Target, a C-type lectin domain-containing protein from Panagrolaimus: MALQSKPCPPSWKYYNVTGFCYAVFHDMNWADAEKKCIQEGSHLASIHSEKEGSFVAELAKPFSSTYHHWPSQPFIGLFSIDNGTTWQWTDKTPMDYIRWNIDEPSLSNHEYCGQIWSSEDHFSVKTGQFNNFSCDRVLKSFLCKKLSSLNH

Starting design, a 90-residue minibinder: QEHSPQFSPAQLQDLLNFFKKLLPKLEKNMKKEEASSSGSGNGDEGGDDRHDRDRKRNSSGARASQLRLIKALMKALEEELKKAQAEESQ

The two are predicted to dock like this:
Amino acid sequence: MALQSKPCPPSWKYYNVTGFCYAVFHDMNWADAEKKCIQEGSHLASIHSEKEGSFVAELAKPFSSTYHHWPSQPFIGLFSIDNGTTWQWTDKTPMDYIRWNIDEPSLSNHEYCGQIWSSEDHFSVKTGQFNNFSCDRVLKSFLCKKLSSLNH
Amino acid sequence: QEHSPQFSPAQLQDLLNFFKKLLPKLEKNMKKEEASSSGSGNGDEGGDDRHDRDRKRNSSGARASQLRLIKALMKALEEELKKAQAEESQ
Repeated sequence: MALQSKPCPPSWKYYNVTGFCYAVFHDMNWADAEKKCIQEGSHLASIHSEKEGSFVAELAKPFSSTYHHWPSQPFIGLFSIDNGTTWQWTDKTPMDYIRWNIDEPSLSNHEYCGQIWSSEDHFSVKTGQFNNFSCDRVLKSFLCKKLSSLNH
Repeated sequence: QEHSPQFSPAQLQDLLNFFKKLLPKLEKNMKKEEASSSGSGNGDEGGDDRHDRDRKRNSSGARASQLRLIKALMKALEEELKKAQAEESQ
């Protein structure tokens, strides 16, 4: 009887490991991206395991490019209000998992919003690694995350 | 059509309260940075005074950006809260 209800709305993808629904949206800066996620009953995605990071990276992969590099990689819900000293998720979940790209976060550029590498491995950058990026830049994609209807 | 729940007014209010609490922390950090800037009163150290001032000015721009970020999130939450409250009235 699994056909009676869908765990996620149309266009959202269910991940049974986490019990959440995920979707990719496009072409907003970080604050506007979080606003869009909130309008969808969600937040910009928090990442709490390597498996979750790999899953959301695979969702965003069609919109991401090693050639265009970080500007083509999606925003996630990671941010800092103390100049990169501490980082938080917009959904208030604990910072119990973090996977910075090598030498990140770089604090010299005022980049206090997070994104996730969603392309194949490229030199030292690995799929699922985090980068700090400009909150004001418009990115090609961002990831929203919300609880599935199965986990009410 | 949608099976996932929207945020309730209570959930939205809780999120709004969370972000409201970040504003005093941000203001406190700004005051500490201002005090450090004026507290480097042994200006007899040679070398890189110009670099230090440039870093402090850049830090000021970062704090303004972070404040704008939090206010944008709070505005978005206030808008969604009003919408959710109106839906309960129907």

The site comprised a helical stretch of the target, Trp30 to Glu40, and neighboring loops bearing His43, Phe79, Ile81, Lys92 and Tyr112. The binder's first helix lay against the loops, and its second spanned both regions. All structures and binding outcomes described here were computed rather than measured. Each mutant was compared with the reference, the best design up to that point.

## Mutant 1

Glutamine 1 to lysine was paired with glutamate 79 to phenylalanine. The glutamine had no stable partner, while the glutamate formed a salt bridge with target Lys35. The predicted effect on binding was unfavorable. Neither replacement engaged the target, making the lost bridge a plausible cause.

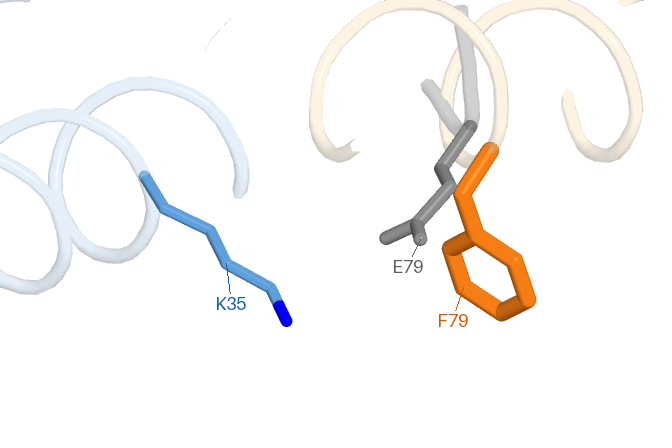
Glutamate 79 to phenylalanine beside target Lys35, with the old side chain gray, the new one orange and the target residue blue. In every panel, a dashed line is a polar contact in that particular model; a bond that most other predictions lack is treated as absent in the text.

## Mutant 2

Histidine 3 to leucine accompanied phenylalanine 7 to proline. Only the phenylalanine had steady contacts, with target Ile38, Gly41 and Ser42. Modelling suggested that the pair severely hindered recognition. No reliable binding mode emerged, perhaps because proline could not replace the aromatic packing.

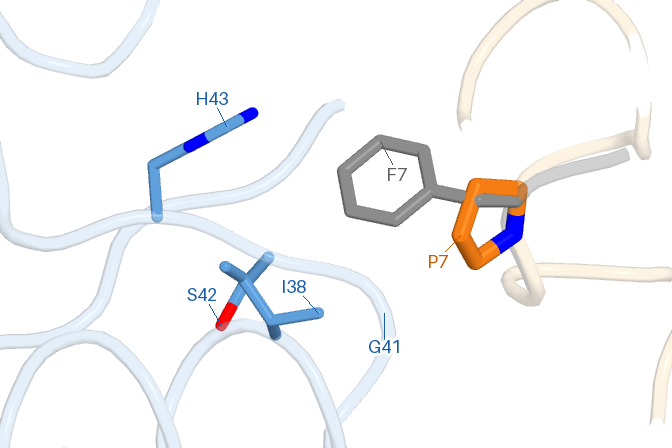
Phenylalanine 7 to proline beside target Ile38, Gly41, Ser42 and His43.

## Mutant 3

Leucine 73 to alanine and glutamate 79 to isoleucine replaced residues contacting target Trp30 and Glu34, and Lys35, respectively. They appeared highly detrimental to predicted binding. The binder could not be placed reliably, possibly from losing both nonpolar bulk and a charge pair.

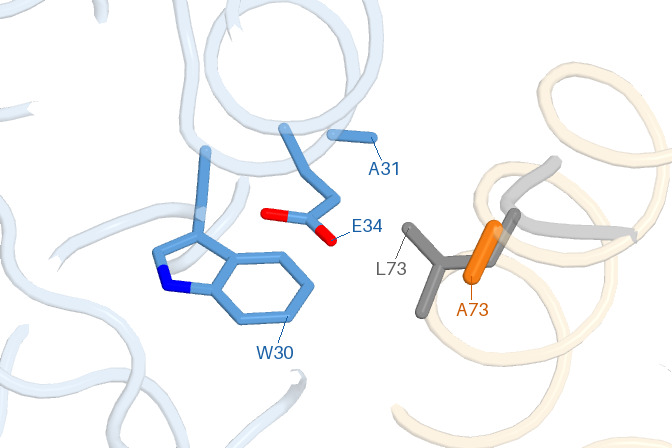
Leucine 73 to alanine beside target Trp30, Ala31 and Glu34.

## Mutant 4

Alanine 62 to leucine and glutamate 79 to proline altered the partners of target His110 and Lys35. When they were introduced, computed binding weakened greatly. The complex was uncertain; proline, lacking a backbone hydrogen-bond donor, may have disrupted the second helix.

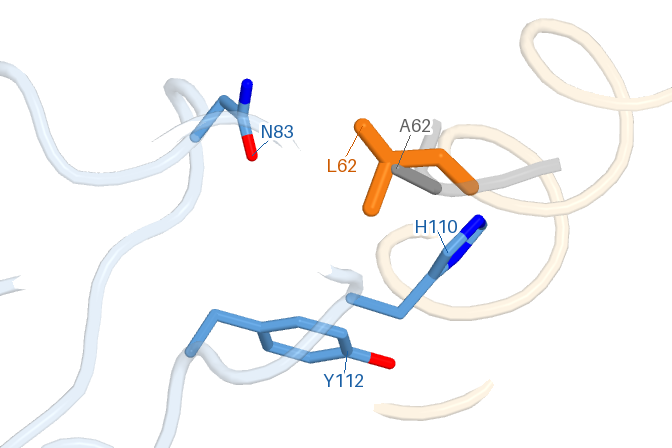
Alanine 62 to leucine beside target Asn83, His110 and Tyr112.

## Mutant 5

Serine 4 to glutamate came with asparagine 29 to glutamine. The serine had grazed target Pro9 and Lys146, and the asparagine Ile81 and Asp82. The prediction was unfavorable. Glutamate brushed only target Pro9, while glutamine rested against Asp82, small differences that did not explain the result.

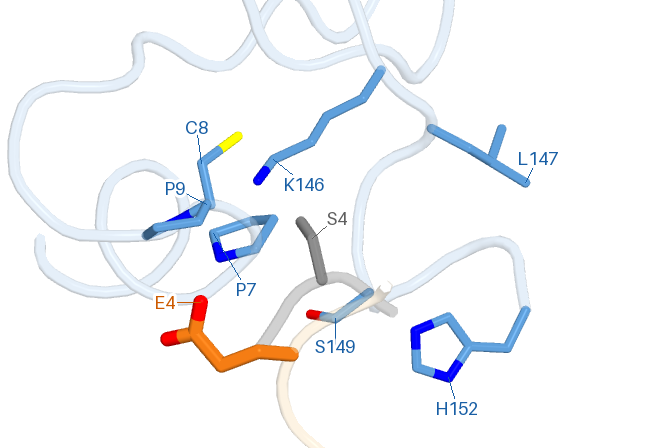
Serine 4 to glutamate near target Pro9 and Lys146.

## Mutant 6

Phenylalanine 7 to valine was combined with serine 65 to aspartate. The ring had covered target Ile38, Gly41 and Ser42, and the serine skimmed Asp136. The model indicated sharply poorer recognition. No dependable arrangement was found; lost packing or repulsion from target Asp136 could have contributed.

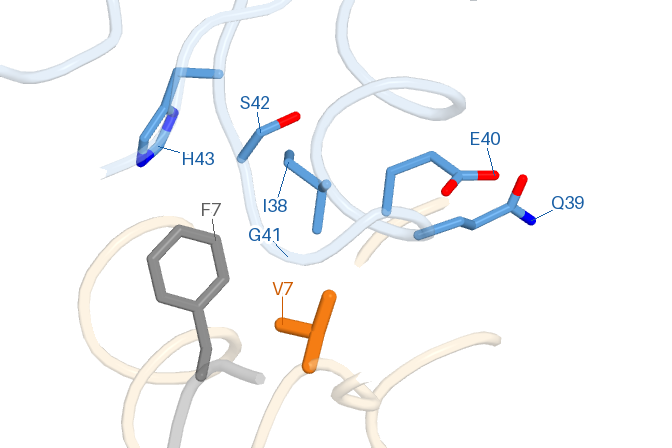
Phenylalanine 7 to valine beside target Ile38 through His43.

## Mutant 7

Phenylalanine 18 to aspartate and leucine 22 to valine changed the first helix, where phenylalanine met target Lys92 and leucine met Phe79 and Ile81. They appeared detrimental to modelled binding. The binder shifted, the new aspartate took over binder Asp14's salt bridge to target Lys92, and valine reached only Ile81. Exchanging bridges probably did not repay the reduced packing.

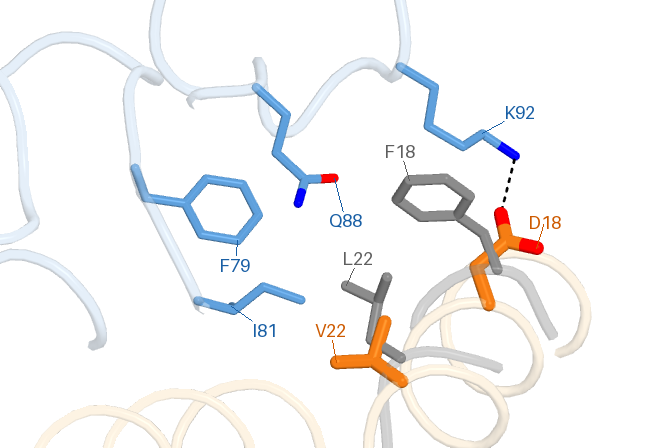
Leucine 22 to valine and phenylalanine 18 to aspartate beside target Phe79, Ile81 and Lys92.

## Mutant 8

Leucine 12 to lysine accompanied asparagine 29 to isoleucine. The leucine had lightly touched target Ile38, and the asparagine Ile81 and Asp82. With both introduced, predicted binding fell steeply. No credible complex resulted, and the faint original contacts offered little explanation.

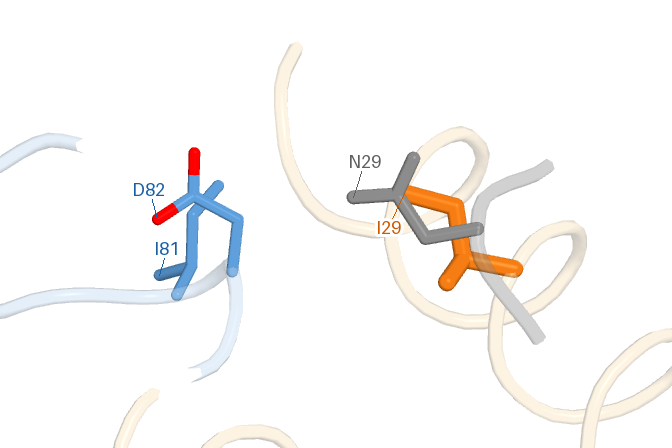
Asparagine 29 to isoleucine beside target Ile81 and Asp82.

## Mutant 9

Proline 5 to aspartate was paired with alanine 72 to lysine. The proline had grazed target Gly41 and His152, and the alanine Ala31. The computed effect was favorable, and this mutant became the reference. Lysine lay against target Ala31 and bridged to Asp32, while aspartate brushed Pro9, Glu40, Gly41 and Lys146. These gains apparently outweighed a lost bridge between binder Arg68 and target Asp136.

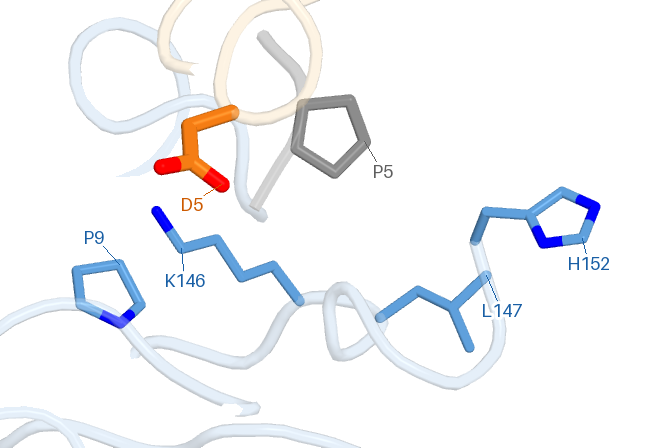
Proline 5 to aspartate near target Pro9, Lys146 and His152.

## Mutant 10

Phenylalanine 7 to alanine came with leucine 69 to valine. The ring had contacted target Ile38 and Gly41 through His43, and the leucine Trp30, Ala31 and Cys135. Modelling suggested hindered recognition. Alanine only skimmed target Gly41, and valine lost Ala31. The binder moved, and contacts gained elsewhere seemingly could not compensate for the smaller side chains.

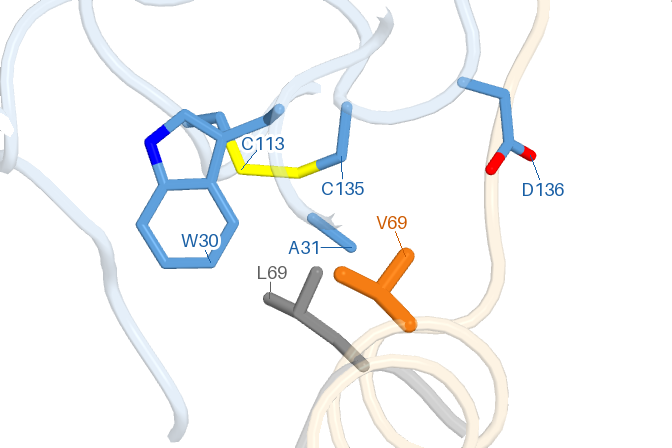
Leucine 69 to valine beside target Trp30, Ala31 and Cys135.

## Mutant 11

Asparagine 58 to histidine accompanied arginine 63 to leucine. The asparagine had no stable partner, and the arginine grazed target Ile81, Asp82 and Asn83. The pair appeared beneficial to predicted binding and was carried forward. Histidine remained unengaged, while leucine settled against target Asn83. Binder Asn29 and Gln66 gained hydrogen bonds to the target backbone at Ile81 and Ser80, plausibly offsetting losses that included Gln66's bond to target Asn83.

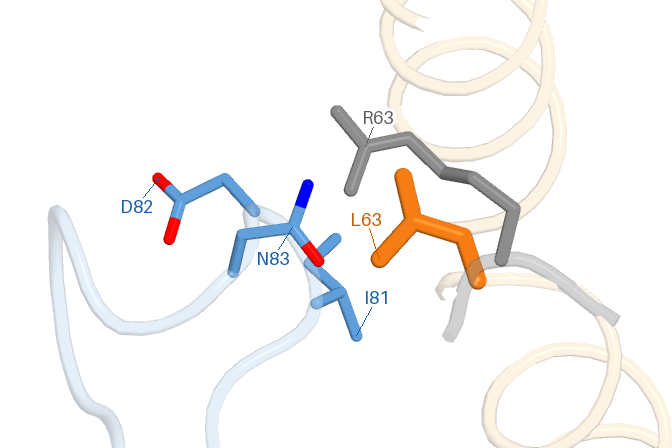
Arginine 63 to leucine beside target Ile81, Asp82 and Asn83.

## Mutant 12

Lysine 25 to glutamine was combined with leucine 73 to valine. The lysine had brushed target Ile81, and the leucine lay against Trp30, Ala31 and Glu34. With both introduced, computed binding improved, giving a new reference. Glutamine still brushed target Ile81, and valine retained only Glu34, so the contacts did not explain the gain.

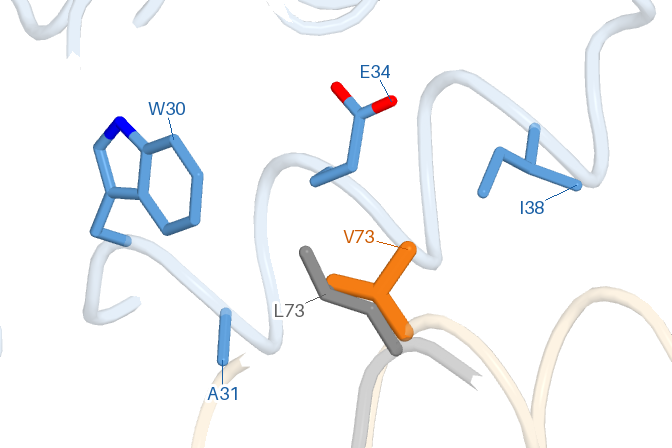
Leucine 73 to valine beside target Trp30, Ala31 and Glu34.

## Mutant 13

Leucine 22 to asparagine came with serine 59 to alanine. Only the leucine had steady partners, target Phe79 and Ile81. The prediction was strongly unfavorable. Alanine stayed unengaged; asparagine kept target Ile81 and hydrogen-bonded to Gln88 but lost Phe79. A polar amide probably suited this hydrophobic patch poorly.

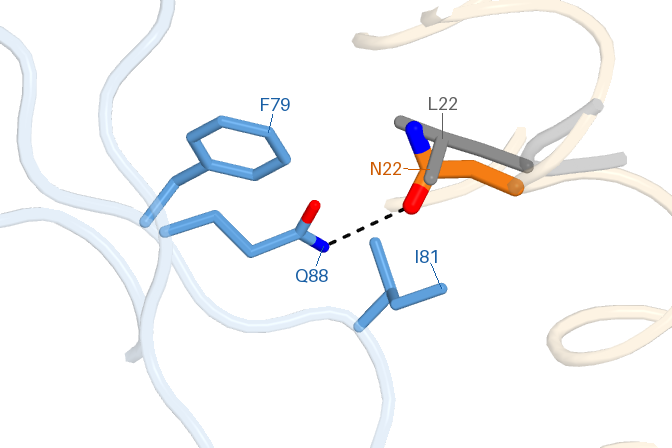
Leucine 22 to asparagine beside target Phe79, Ile81 and Gln88.

## Mutant 14

Phenylalanine 18 to tyrosine accompanied glutamate 80 to tryptophan. The phenylalanine had met target Lys92, and the glutamate Ile38 and Gln39. The model suggested much poorer recognition. Tyrosine added hydrogen bonds to target Gln88 and the Trp89 backbone, and tryptophan added Lys35. However, binder Phe7, Leu15 and Phe19 lost target His43, Lys92 and Thr90, respectively, suggesting that added bulk disturbed the fit.

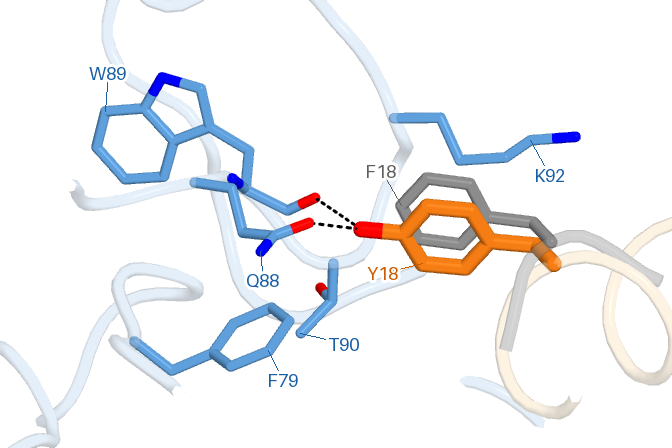
Phenylalanine 18 to tyrosine beside target Gln88, Trp89 and Lys92.

## Mutant 15

Aspartate 5 to glycine was paired with phenylalanine 19 to leucine. The aspartate had skimmed target Pro9, Glu40, Gly41 and Lys146, and the phenylalanine rested on Thr90. They appeared very detrimental to computed binding. Glycine lost target Pro9, and leucine held no steady contact. Shorter reach, a more flexible loop or both may have been responsible.

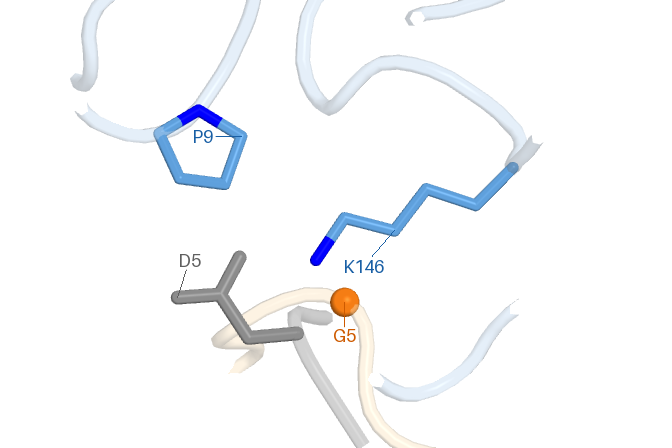
Aspartate 5 to glycine near target Pro9 and Lys146.

## Mutant 16

Aspartate 5 to asparagine came with leucine 63 to methionine. The aspartate had the same light contacts, and the leucine now met target Ile81 and Asn83. Their introduction left predicted binding essentially unchanged, and the reference was kept. Asparagine leaned on target Lys146 and methionine added Tyr112, suggesting tolerance of similar side chains, although opposing effects could have cancelled.

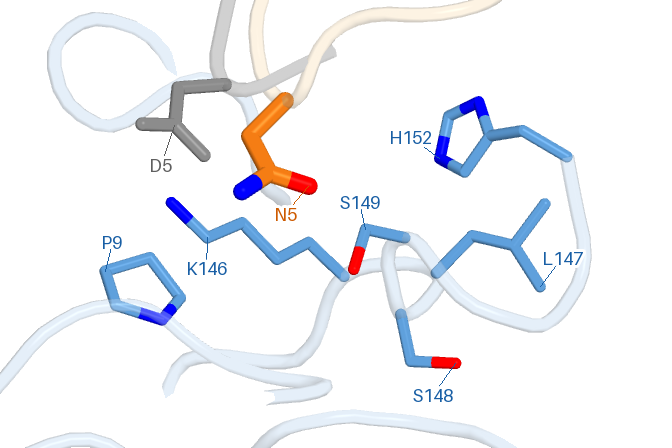
Aspartate 5 to asparagine near target Pro9 and Lys146.

## Mutant 17

Glutamine 66 to arginine accompanied alanine 76 to leucine. The glutamine had hydrogen-bonded to the target's Ser80 backbone and touched Tyr112, while the alanine met Lys35. The computed effect was strongly unfavorable. Arginine contacted target Asn83 and Tyr112 without that bond, and leucine kept Lys35. The binder shifted and lost contacts with target His43 and Thr90, perhaps to accommodate the larger residues.

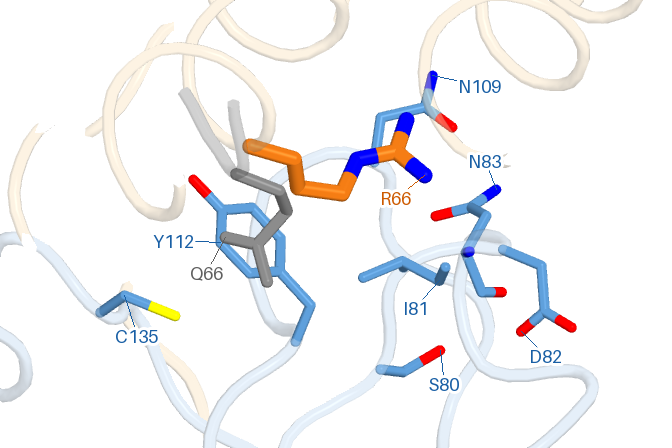
Glutamine 66 to arginine beside target Ser80, Asn83 and Tyr112.

## Final design

Mutant 12 was best overall, with predicted binding far better than the starting design's. It carried proline 5 to aspartate, lysine 25 to glutamine, asparagine 58 to histidine, arginine 63 to leucine, alanine 72 to lysine and leucine 73 to valine.

Final sequence: QEHSDQFSPAQLQDLLNFFKKLLPQLEKNMKKEEASSSGSGNGDEGGDDRHDRDRKRHSSGALASQLRLIKKVMKALEEELKKAQAEESQ

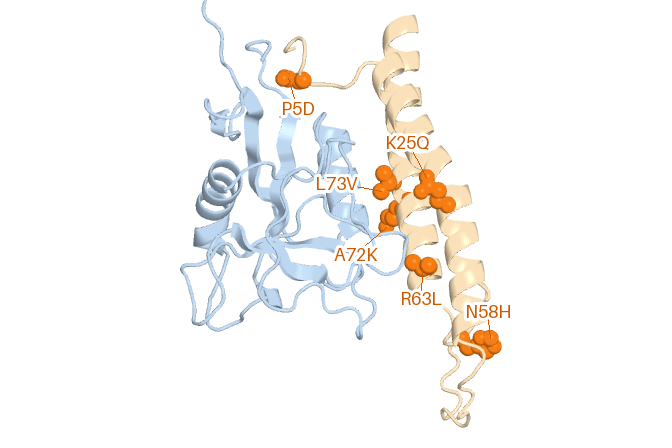
The final complex, with the target pale blue, the binder pale orange and side chains differing from the start as orange spheres.

Because mutations came in pairs, individual preferences remained inferences. The predictions favored phenylalanine at binder positions 7, 18 and 19, against target Gly41 through His43, Lys92 and Thr90, respectively. They also favored nonpolar side chains at 22, on target Phe79 and Ile81; at 63, on Ile81 and Asn83; and at 69, on Ala31 and Cys135. Valine sufficed at 73.

The preferred polar contacts were hydrogen bonds from binder Asn29 and Gln66 to the target backbone, and salt bridges from binder Asp14, Lys72 and Glu79 to target Lys92, Asp32 and Lys35. The predictions disfavored mutants that shrank the aromatic residues, placed a smaller or polar residue at 22, removed the charge at 79, or added bulk at 18 and 80 or at 66 and 76. New hydrogen bonds at 18 or 22 did not rescue mutants that had lost packing.